Researcher: The target is a hemerythrin-like domain-containing protein from Halieaceae: MSIARGTATVNGTAVRPSSSQLIWQETQHQRLFELLDALAGEAELGEVLTELHRYAEEHFALEEAYMEALAFPERAPHCRAHEKFRAQLAEIDASNISDSAVREMTAMFLREWLTRHIYGIDKTLEAFILASDLK

The starting binder is a nanobody, numbered sequentially along its chain: QVQLVESGGGLVQPGGSLRLSCAASGFTSSLIFMNWYRQVPGQGLEWVTSILTESVTKYADSVKGRFTVSRDNPKSTVSLQMNSLKPEDTGVYYCMAQGLRRNYPDHWGQGTQVTVSS

Here is the predicted structure of the unmutated complex.
């Protein structure tokens, strides 16, 4: 079994490493990575960007609701990270990233951010939720 | 409003090195691709490299392994380290800022001359 950075292969099937023991969080993280893969590829750009905006907002809003309900101690810096991503995503227009190299580089940027967020500060939030009554 | 000023060009022998800088100011977008292009005598503009972040870069095949682009956001500068220079690297090097936001215009610098010859 060989493991490549960012994905793993088992019996010829690509497998992304688990990001969370919370089913909803894991599911949403996987969808976001799928959208970034589509962004880097040949998928219809307007549709992919629209879905990425919608799913990122849904994911962040759900995490923010948990943070507020549980009085998560690190809520403020976690929300600031979400706001930074929202702002950066808003700076991206389909008409300016249609060139394949620009499209690929934009996807690389977003994937790096998402990876650091998901496997970084999201782990602290996951642990806090798992220790709570709201899991 | 947006200003891009290249510097660091000059005359260098084959195999030598130069470091170009692009001082940038006046951007109204937080996501700006910085690009290097070169005008080779008798040819059109040739793309050399692009940088969005220190970890998100691309290079033309003709310069991979010899050129390194970097970006210092606090200083608002983009640098191009050019090693193992060849006569075919001779040209006027331009930096160009490309925003990802709708209707954000491309901005070009004035260029800096690089000459590689014996």
């Amino acid at each position: 079994m060989s493991i490549a950075r960012g994905t793993a292969t088992v019996n010829g099937t690509a497998v992304r490493p688990s990001s969370s023991q919370l089913i909803w969080q894991e599911t949403q993280h996987q969808r976001l990575f799928e959208l970034l893969d589509a962004l880097a590829g040949e998928a219809e750009l307007g549709e992919v960007l629209t879905e990425l905006h919608r799913y990122a907002e849904e994911h962040f809003a759900l995490e923010e609701a948990y943070m507020e309900a549980l009085a998560f101690p690190e809520r403020a810096p976690h929300c600031r990270a979400h706001e930074k991503f929202r702002a950066q995503l808003a700076e991206i227009d389909a008409s300016n990233i249609s060139d394949s190299a620009v499209r690929e580089m934009t996807a690389m940027f977003l994937r790096e951010w998402l990876t650091r967020h998901i496997y970084g500060i999201d782990k602290t939030l996951e642990a806090f939720i798992l220790a709570s009554d709201l899991k | 409003q947006v200003q891009l000023v290249e510097s660091g060009g000059g005359l260098v022998q084959p195999g030598g090195s130069l470091r170009l800088s692009c001082a940038a100011s006046g951007f109204t977008s937080s996501l700006i691709f910085m690009n290097w292009y070169r005008q080779v005598p008798g040819q059109g503009l040739e793309w050399v490299t692009s940088i969005l972040t220190e970890s998100v870069t691309k290079y033309a095949d003709s310069v991979k392994g010899r050129f390194t682009v970097s970006r210092d956001n606090p200083k608002s500068t983009v640098s191009l380290q050019m090693n193992s220079l060849k006569p075919e690297d001779t040209g006027v090097y331009y930096c160009m800022a490309q925003g990802l936001r709708r209707n954000y215009p491309d901005h070009w610098g004035q260029g800096t001359q690089v000459t590689v010859s014996s």

Modeller: All structures and binding outcomes here are predictions, and experiments might show something different.

Researcher: The first candidate changes binder Leu52 to Phe, Thr57 to Tyr and Arg101 to Phe. Leu52 rests against target Phe109, Thr57 grazes Met105, and Arg101 forms a salt bridge with Glu91 and backbone hydrogen bonds with Glu91 and Asn96. Should we expect a downgrade?

Modeller: Yes, a large predicted downgrade, so the start remains the running best. No reliable binding arrangement emerges. The lost salt bridge or crowding by the added rings could be responsible.

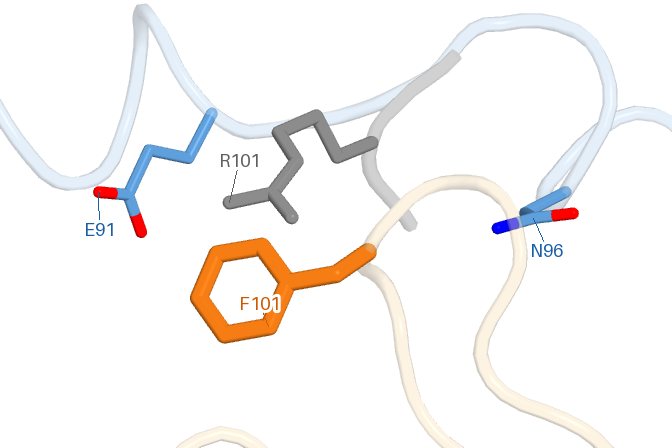
Binder Arg101 to Phe, with the old side chain gray, the new one orange, and target Glu91 and Asn96 blue. Dashes in these pictures mark polar contacts in a single prediction; some don't hold up in repeat predictions, and the text doesn't count them.

Researcher: Binder Leu100 touches target Ile92 and Ile97 and hydrogen-bonds through its backbone to Asp93 and Asn96, while binder Asn103 brushes Asn96. Could Leu100 to Pro with Asn103 to Pro give a tighter hold?

Modeller: No, the predicted hold is far looser, with no dependable placement. Proline lacks a backbone amide hydrogen and restricts loop shape, so either edit might disrupt those bonds.

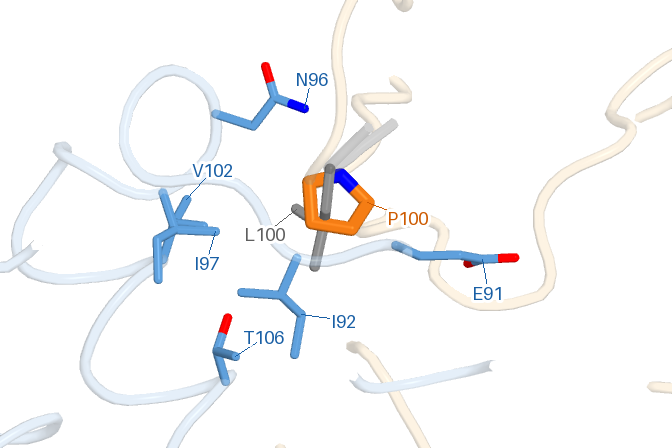
Binder Leu100 to Pro near target Ile92, Asn96 and Ile97.

Researcher: What consequence do binder Phe33 to Ile, Leu52 to Phe and Arg101 to Phe have? On the target, Phe33 meets Val102 and Met105, Leu52 meets Phe109, and Arg101 bonds with Glu91 and Asn96.

Modeller: Predicted binding becomes stronger, making this the running best. Ile33 keeps target Met105, Phe52 spans Met105 and Phe109, and Phe101 lies against Glu91, retaining the Asn96 bond. Binder Thr53 gains a hydrogen bond to target Glu112, and Leu100 reaches Thr106. Binder Leu31 and Leu100 leave target Ile92, and Val56 leaves Phe109.

Both new phenylalanines also appear in the first candidate, so the difference lies in adding Ile33, keeping Thr57, or both. Perhaps the smaller Ile33 makes room for Phe52.

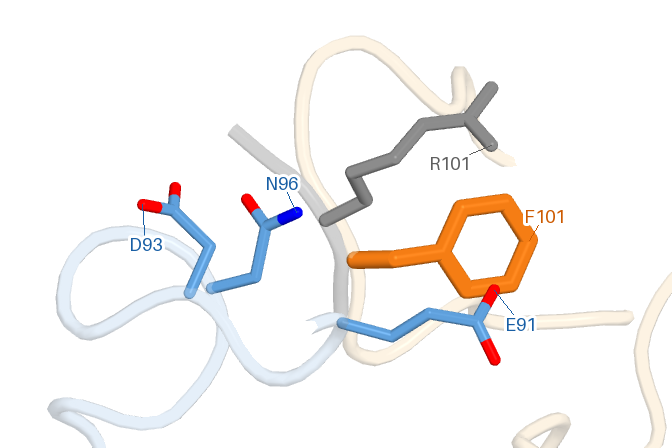
Binder Arg101 to Phe near target Glu91, Asp93 and Asn96.

Researcher: Binder Ile33 contacts target Met105, and Leu100 contacts target Asp93, Ile97 and Thr106. Is binding worse or better with Ile33 to Glu and Leu100 to Ile?

Modeller: Far worse in the prediction, with no settled arrangement. Burying a charge against methionine is probably costly, and isoleucine's branch near the backbone may fit poorly.

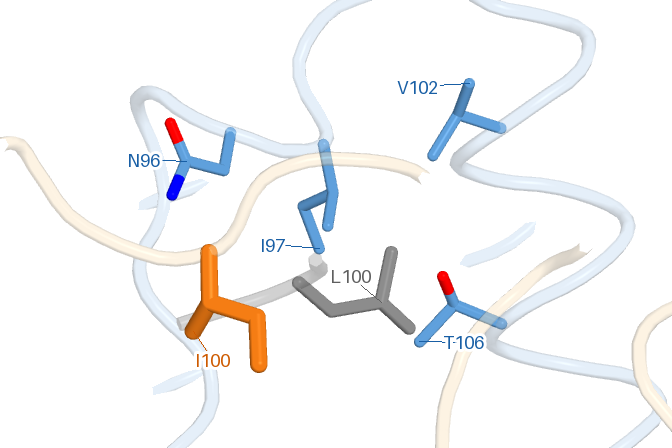
Binder Leu100 to Ile, laid onto the earlier pose, near target Ile97 and Thr106.

Researcher: Binder Ile51 and Gly99 skim target Met105 and Asn96 respectively, while Thr53 touches Phe109 and hydrogen-bonds to Glu112. Tell me whether Ile51 to Arg, Thr53 to Gly and Gly99 to Leu leave binding better or worse.

Modeller: Much worse, as modelled, and the new contacts are uncertain. Gly53 removes a contacting side chain, while Arg51 and Leu99 might distort their loops.

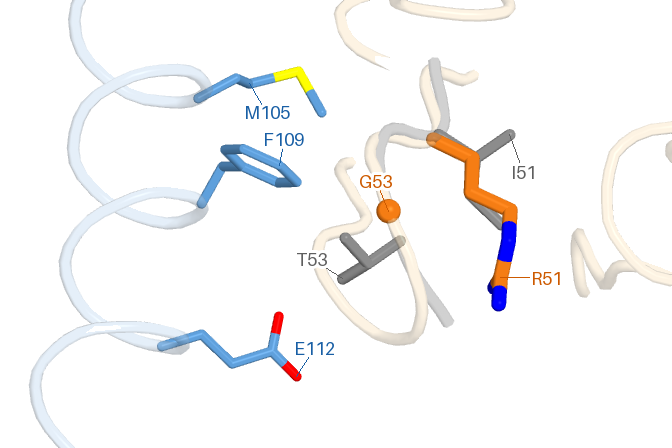
Binder Thr53 to Gly and Ile51 to Arg near target Met105, Phe109 and Glu112.

Researcher: Binder Ser30 grazes target Gln88, Ile51 grazes Met105, and Lys58 lies against Ala101 and Met105 while pairing with Glu104. Estimate whether Ser30 to Asp, Ile51 to Val and Lys58 to Arg improve, impair or maintain binding.

Modeller: They are predicted to improve it, and all carry forward. Asp30 forms a salt bridge with target Lys84, and Val51 still only grazes Met105. Arg58 keeps the packing but loses the Glu104 pairing. The new charge pair plausibly helps, though its effect isn't isolated.

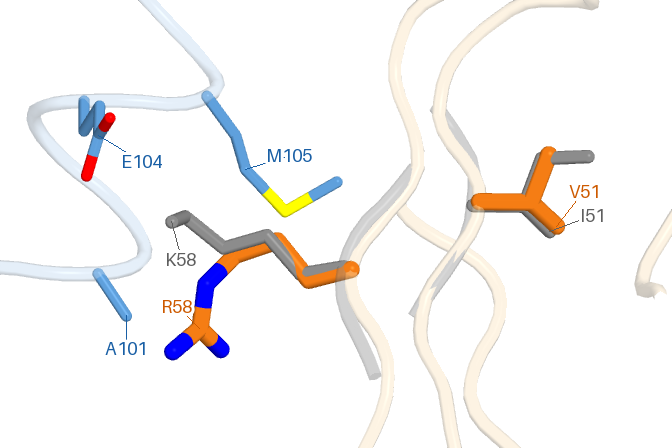
Binder Lys58 to Arg and Ile51 to Val near target Ala101, Glu104 and Met105.

Researcher: Binder Val56 touches target Met105 and Met108, while binder Tyr104 has no lasting target contact. Should Val56 to Ile with Tyr104 to Phe be considered a downgrade?

Modeller: No, a predicted upgrade, and the new running best. Ile56 additionally reaches target Phe109 and Glu112, although binder Thr53 loses its hydrogen bond. Phe104 still makes no steady contact. Isoleucine's extra carbon may cover the target helix better, but Phe104 could contribute indirectly.

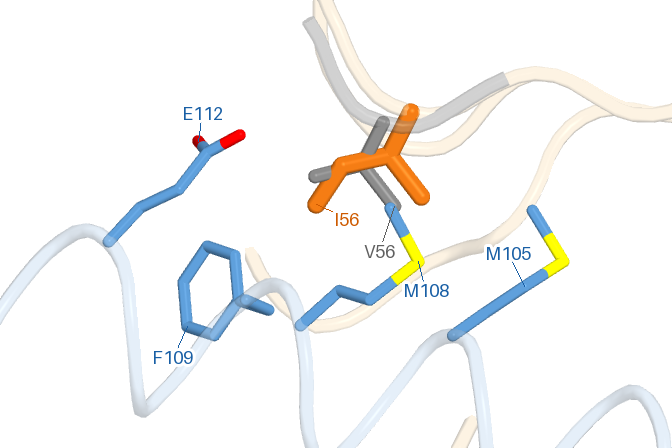
Binder Val56 to Ile near target Met105, Met108, Phe109 and Glu112.

Researcher: Could binder Leu31 to Phe, Ser55 to Lys and Leu100 to Asn tighten the hold? On the target, Leu31 meets Gln88, Glu91 and Phe109, Ser55 hydrogen-bonds to Glu112, and Leu100 contacts Asp93, Ile97 and Thr106.

Modeller: No, the computed hold is much looser, without a trustworthy pose. Polar asparagine probably replaces leucine's packing poorly, and the larger Phe31 and Lys55 may also disturb the fit.

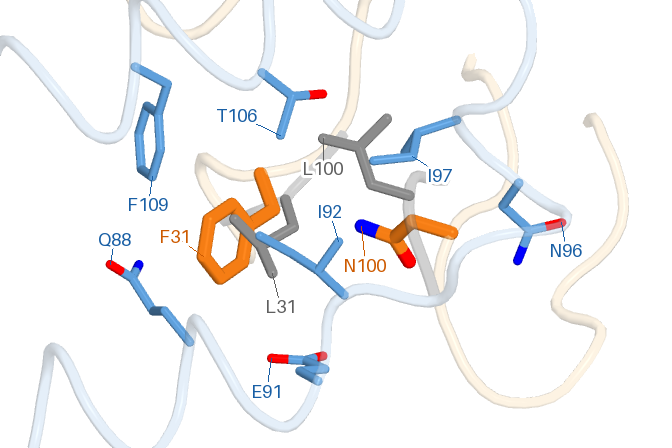
Binder Leu100 to Asn and Leu31 to Phe, laid onto the earlier pose, near target Gln88, Ile97 and Phe109.

Researcher: Binder Ile56 covers target Met105, Met108, Phe109 and Glu112, and binder Arg102 now forms a salt bridge with target Asp93. What consequence do Ile56 to His and Arg102 to Tyr have?

Modeller: Predicted binding becomes far weaker, and the binder shifts. His56 keeps only Met108, and Tyr102 has no steady partner. Binder Leu31, Ser50 and Arg58 lose target Gln88, Met105 and Ala101 respectively. New contacts with target Ile92, Phe109 and Glu112 apparently cannot offset the lost packing and charge pair.

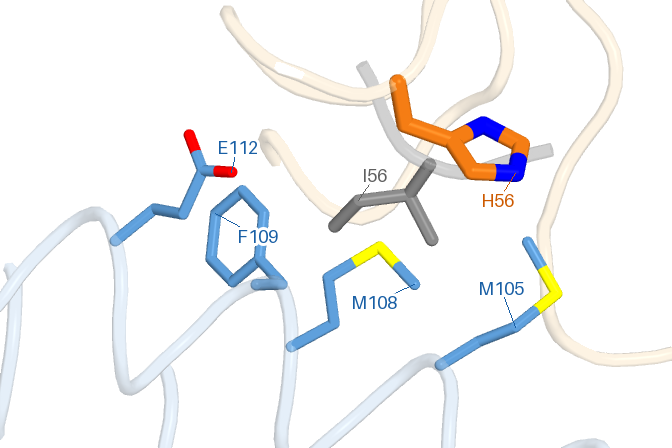
Binder Ile56 to His near target Met105, Met108, Phe109 and Glu112.

Researcher: Binder Asp30 pairs with target Lys84, and Leu100 engages target Asp93, Ile97 and Thr106. Is binding worse or better with Asp30 to Thr and Leu100 to Asn?

Modeller: Far worse, as predicted, with no clear placement. Removing both a charge partner and a hydrophobic side chain may loosen separate parts of the interface.

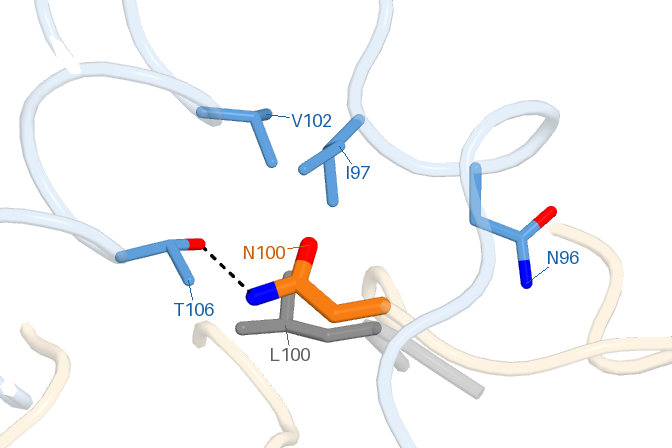
Binder Leu100 to Asn near target Asn96, Ile97 and Thr106.

Researcher: Binder Ser50 touches target Met105, as does Ile56, which also meets Met108, Phe109 and Glu112. Tell me whether Ser50 to Lys and Ile56 to Phe leave binding better or worse.

Modeller: Much worse, by prediction. Lys50 still touches Met105, but Phe56 and binder Ile33 lose it, and Ser55 loses its bond to target Glu112. Ile33 picks up target Val102, and binder Arg58 pairs with target Glu104. The added bulk or charge may spoil the fit around Met105.

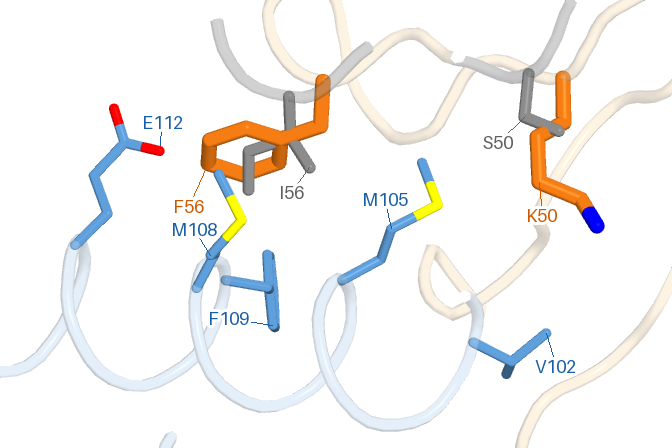
Binder Ile56 to Phe and Ser50 to Lys near target Met105, Met108 and Phe109.

Researcher: Estimate whether binder Ser55 to Arg, Arg58 to Met and Leu100 to Asn improve, impair or maintain binding. On the target, Ser55 bonds to Glu112, Arg58 touches Ala101 and Met105, and Leu100 meets Asp93, Ile97 and Thr106.

Modeller: They are expected to impair it severely, and no convincing complex forms. Every candidate with Asn100 fares badly, which casts suspicion on it, though it never appears alone.

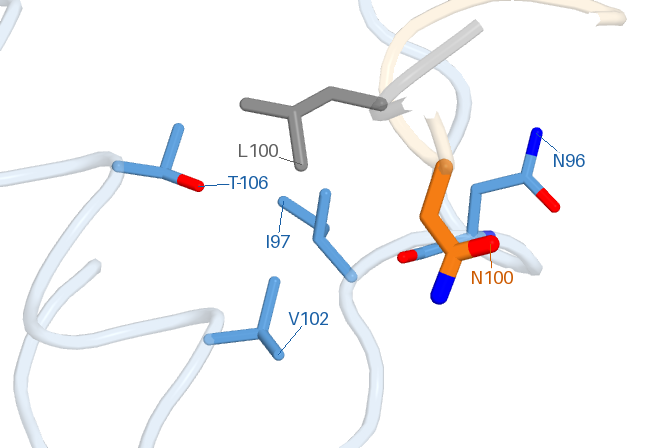
Binder Leu100 to Asn, laid onto the earlier pose, near target Ile97 and Thr106.

Researcher: Binder Ser29 hydrogen-bonds to target Glu91, and Thr53 rests against target Phe109. Is Ser29 to Phe with Thr53 to Ser a downgrade?

Modeller: Yes, a large predicted downgrade, leaving the pose uncertain. Phenylalanine's side chain cannot make that hydrogen bond, and serine lacks threonine's methyl group. Either loss could matter.

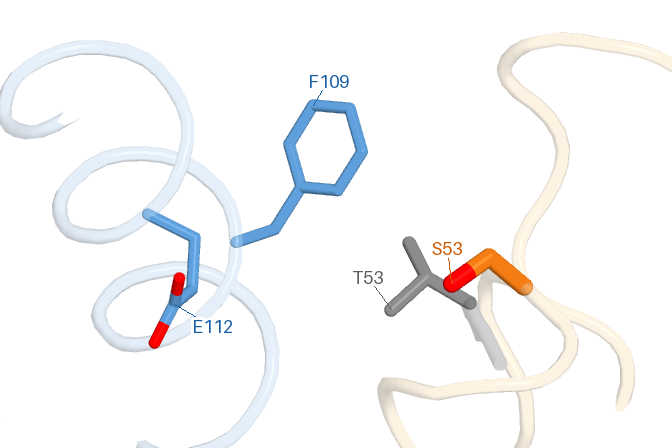
Binder Thr53 to Ser near target Phe109 and Glu112.

Researcher: Could binder Ser29 to Thr and Arg58 to His give a tighter hold? Ser29 bonds to target Glu91, and Arg58 lies along target Ala101 and Met105.

Modeller: No, the modelled hold is looser. Thr29 only brushes Glu91, and His58 keeps Met105 but loses Ala101. Branching may misdirect threonine's hydroxyl, and histidine probably lacks the reach.

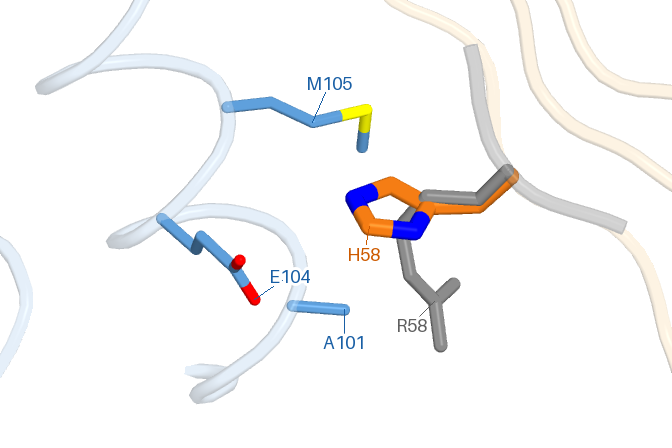
Binder Arg58 to His near target Ala101, Glu104 and Met105.

Researcher: Binder Leu31 touches target Gln88, Glu91 and Phe109, and binder Phe101 also touches Glu91. What consequence do Leu31 to Met and Phe101 to Tyr have?

Modeller: Predicted binding becomes weaker. Met31 trades target Glu91 for Ile92, while Tyr101 keeps Glu91 and makes a backbone hydrogen bond to target Asn96. These contacts don't explain the decline.

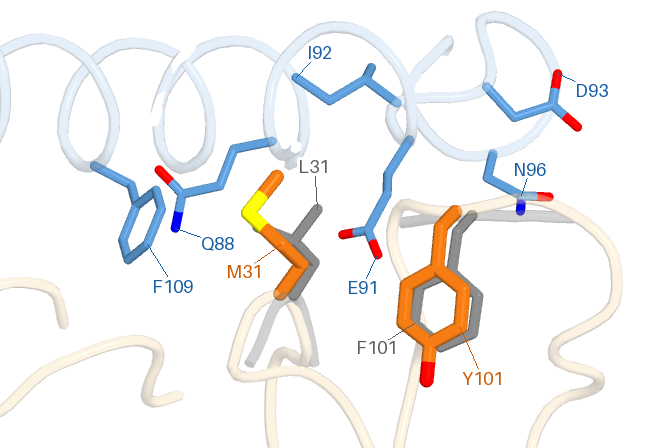
Binder Leu31 to Met and Phe101 to Tyr near target Glu91, Ile92, Asn96 and Phe109.

Researcher: Binder Arg58 contacts target Ala101 and Met105, and Leu100 contacts target Asp93, Ile97 and Thr106. Is binding worse or better with Arg58 to His and Leu100 to His?

Modeller: Far worse in the prediction, with no reliable placement. His58 accompanies a smaller decline when paired with Thr29, which suggests that a polar ring suits position 100 poorly.

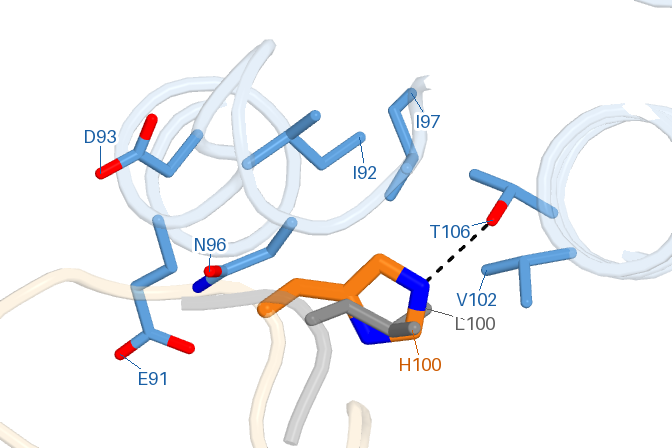
Binder Leu100 to His near target Asp93, Ile97 and Thr106.

Researcher: Which design is best overall?

Modeller: The one carrying Ser30 to Asp, Phe33 to Ile, Ile51 to Val, Leu52 to Phe, Val56 to Ile, Lys58 to Arg, Arg101 to Phe and Tyr104 to Phe. It has a confidently modelled interface and is predicted to bind far better than the start: QVQLVESGGGLVQPGGSLRLSCAASGFTSDLIIMNWYRQVPGQGLEWVTSVFTESITRYADSVKGRFTVSRDNPKSTVSLQMNSLKPEDTGVYYCMAQGLFRNFPDHWGQGTQVTVSS

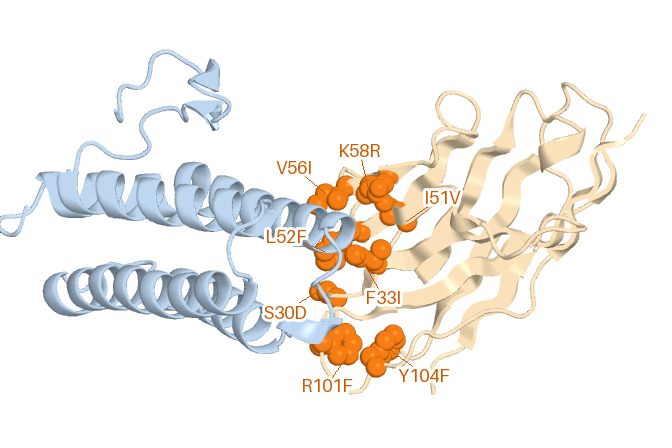
The final complex, with the target pale blue, the binder pale orange, and side chains that differ from the start as orange spheres.

Researcher: What does this target want from a binder?

Modeller: The predictions favor close hydrophobic packing over the target helix bearing Met105, Met108 and Phe109. Binder Ile33, Phe52 and Ile56 supply it, alongside small Ser50, Thr53 and long Arg58. They also favor leucine at binder 31, against target Gln88, Glu91 and Phe109, and at binder 100, against target Ile97 and Thr106 with its backbone bonded to Asp93. Binder Phe101 rests on target Glu91.

Around that packing, they favor matched polar partners: binder Asp30 and Arg102 pair with target Lys84 and Asp93, and binder Ser29 and Ser55 hydrogen-bond to target Glu91 and Glu112.

They argue against replacing binder Leu100 or Ser29, shrinking Thr53, putting charge at 33 or 50, and placing rings at 56 or 58. Because the edits come in groups, each single-position preference remains an inference.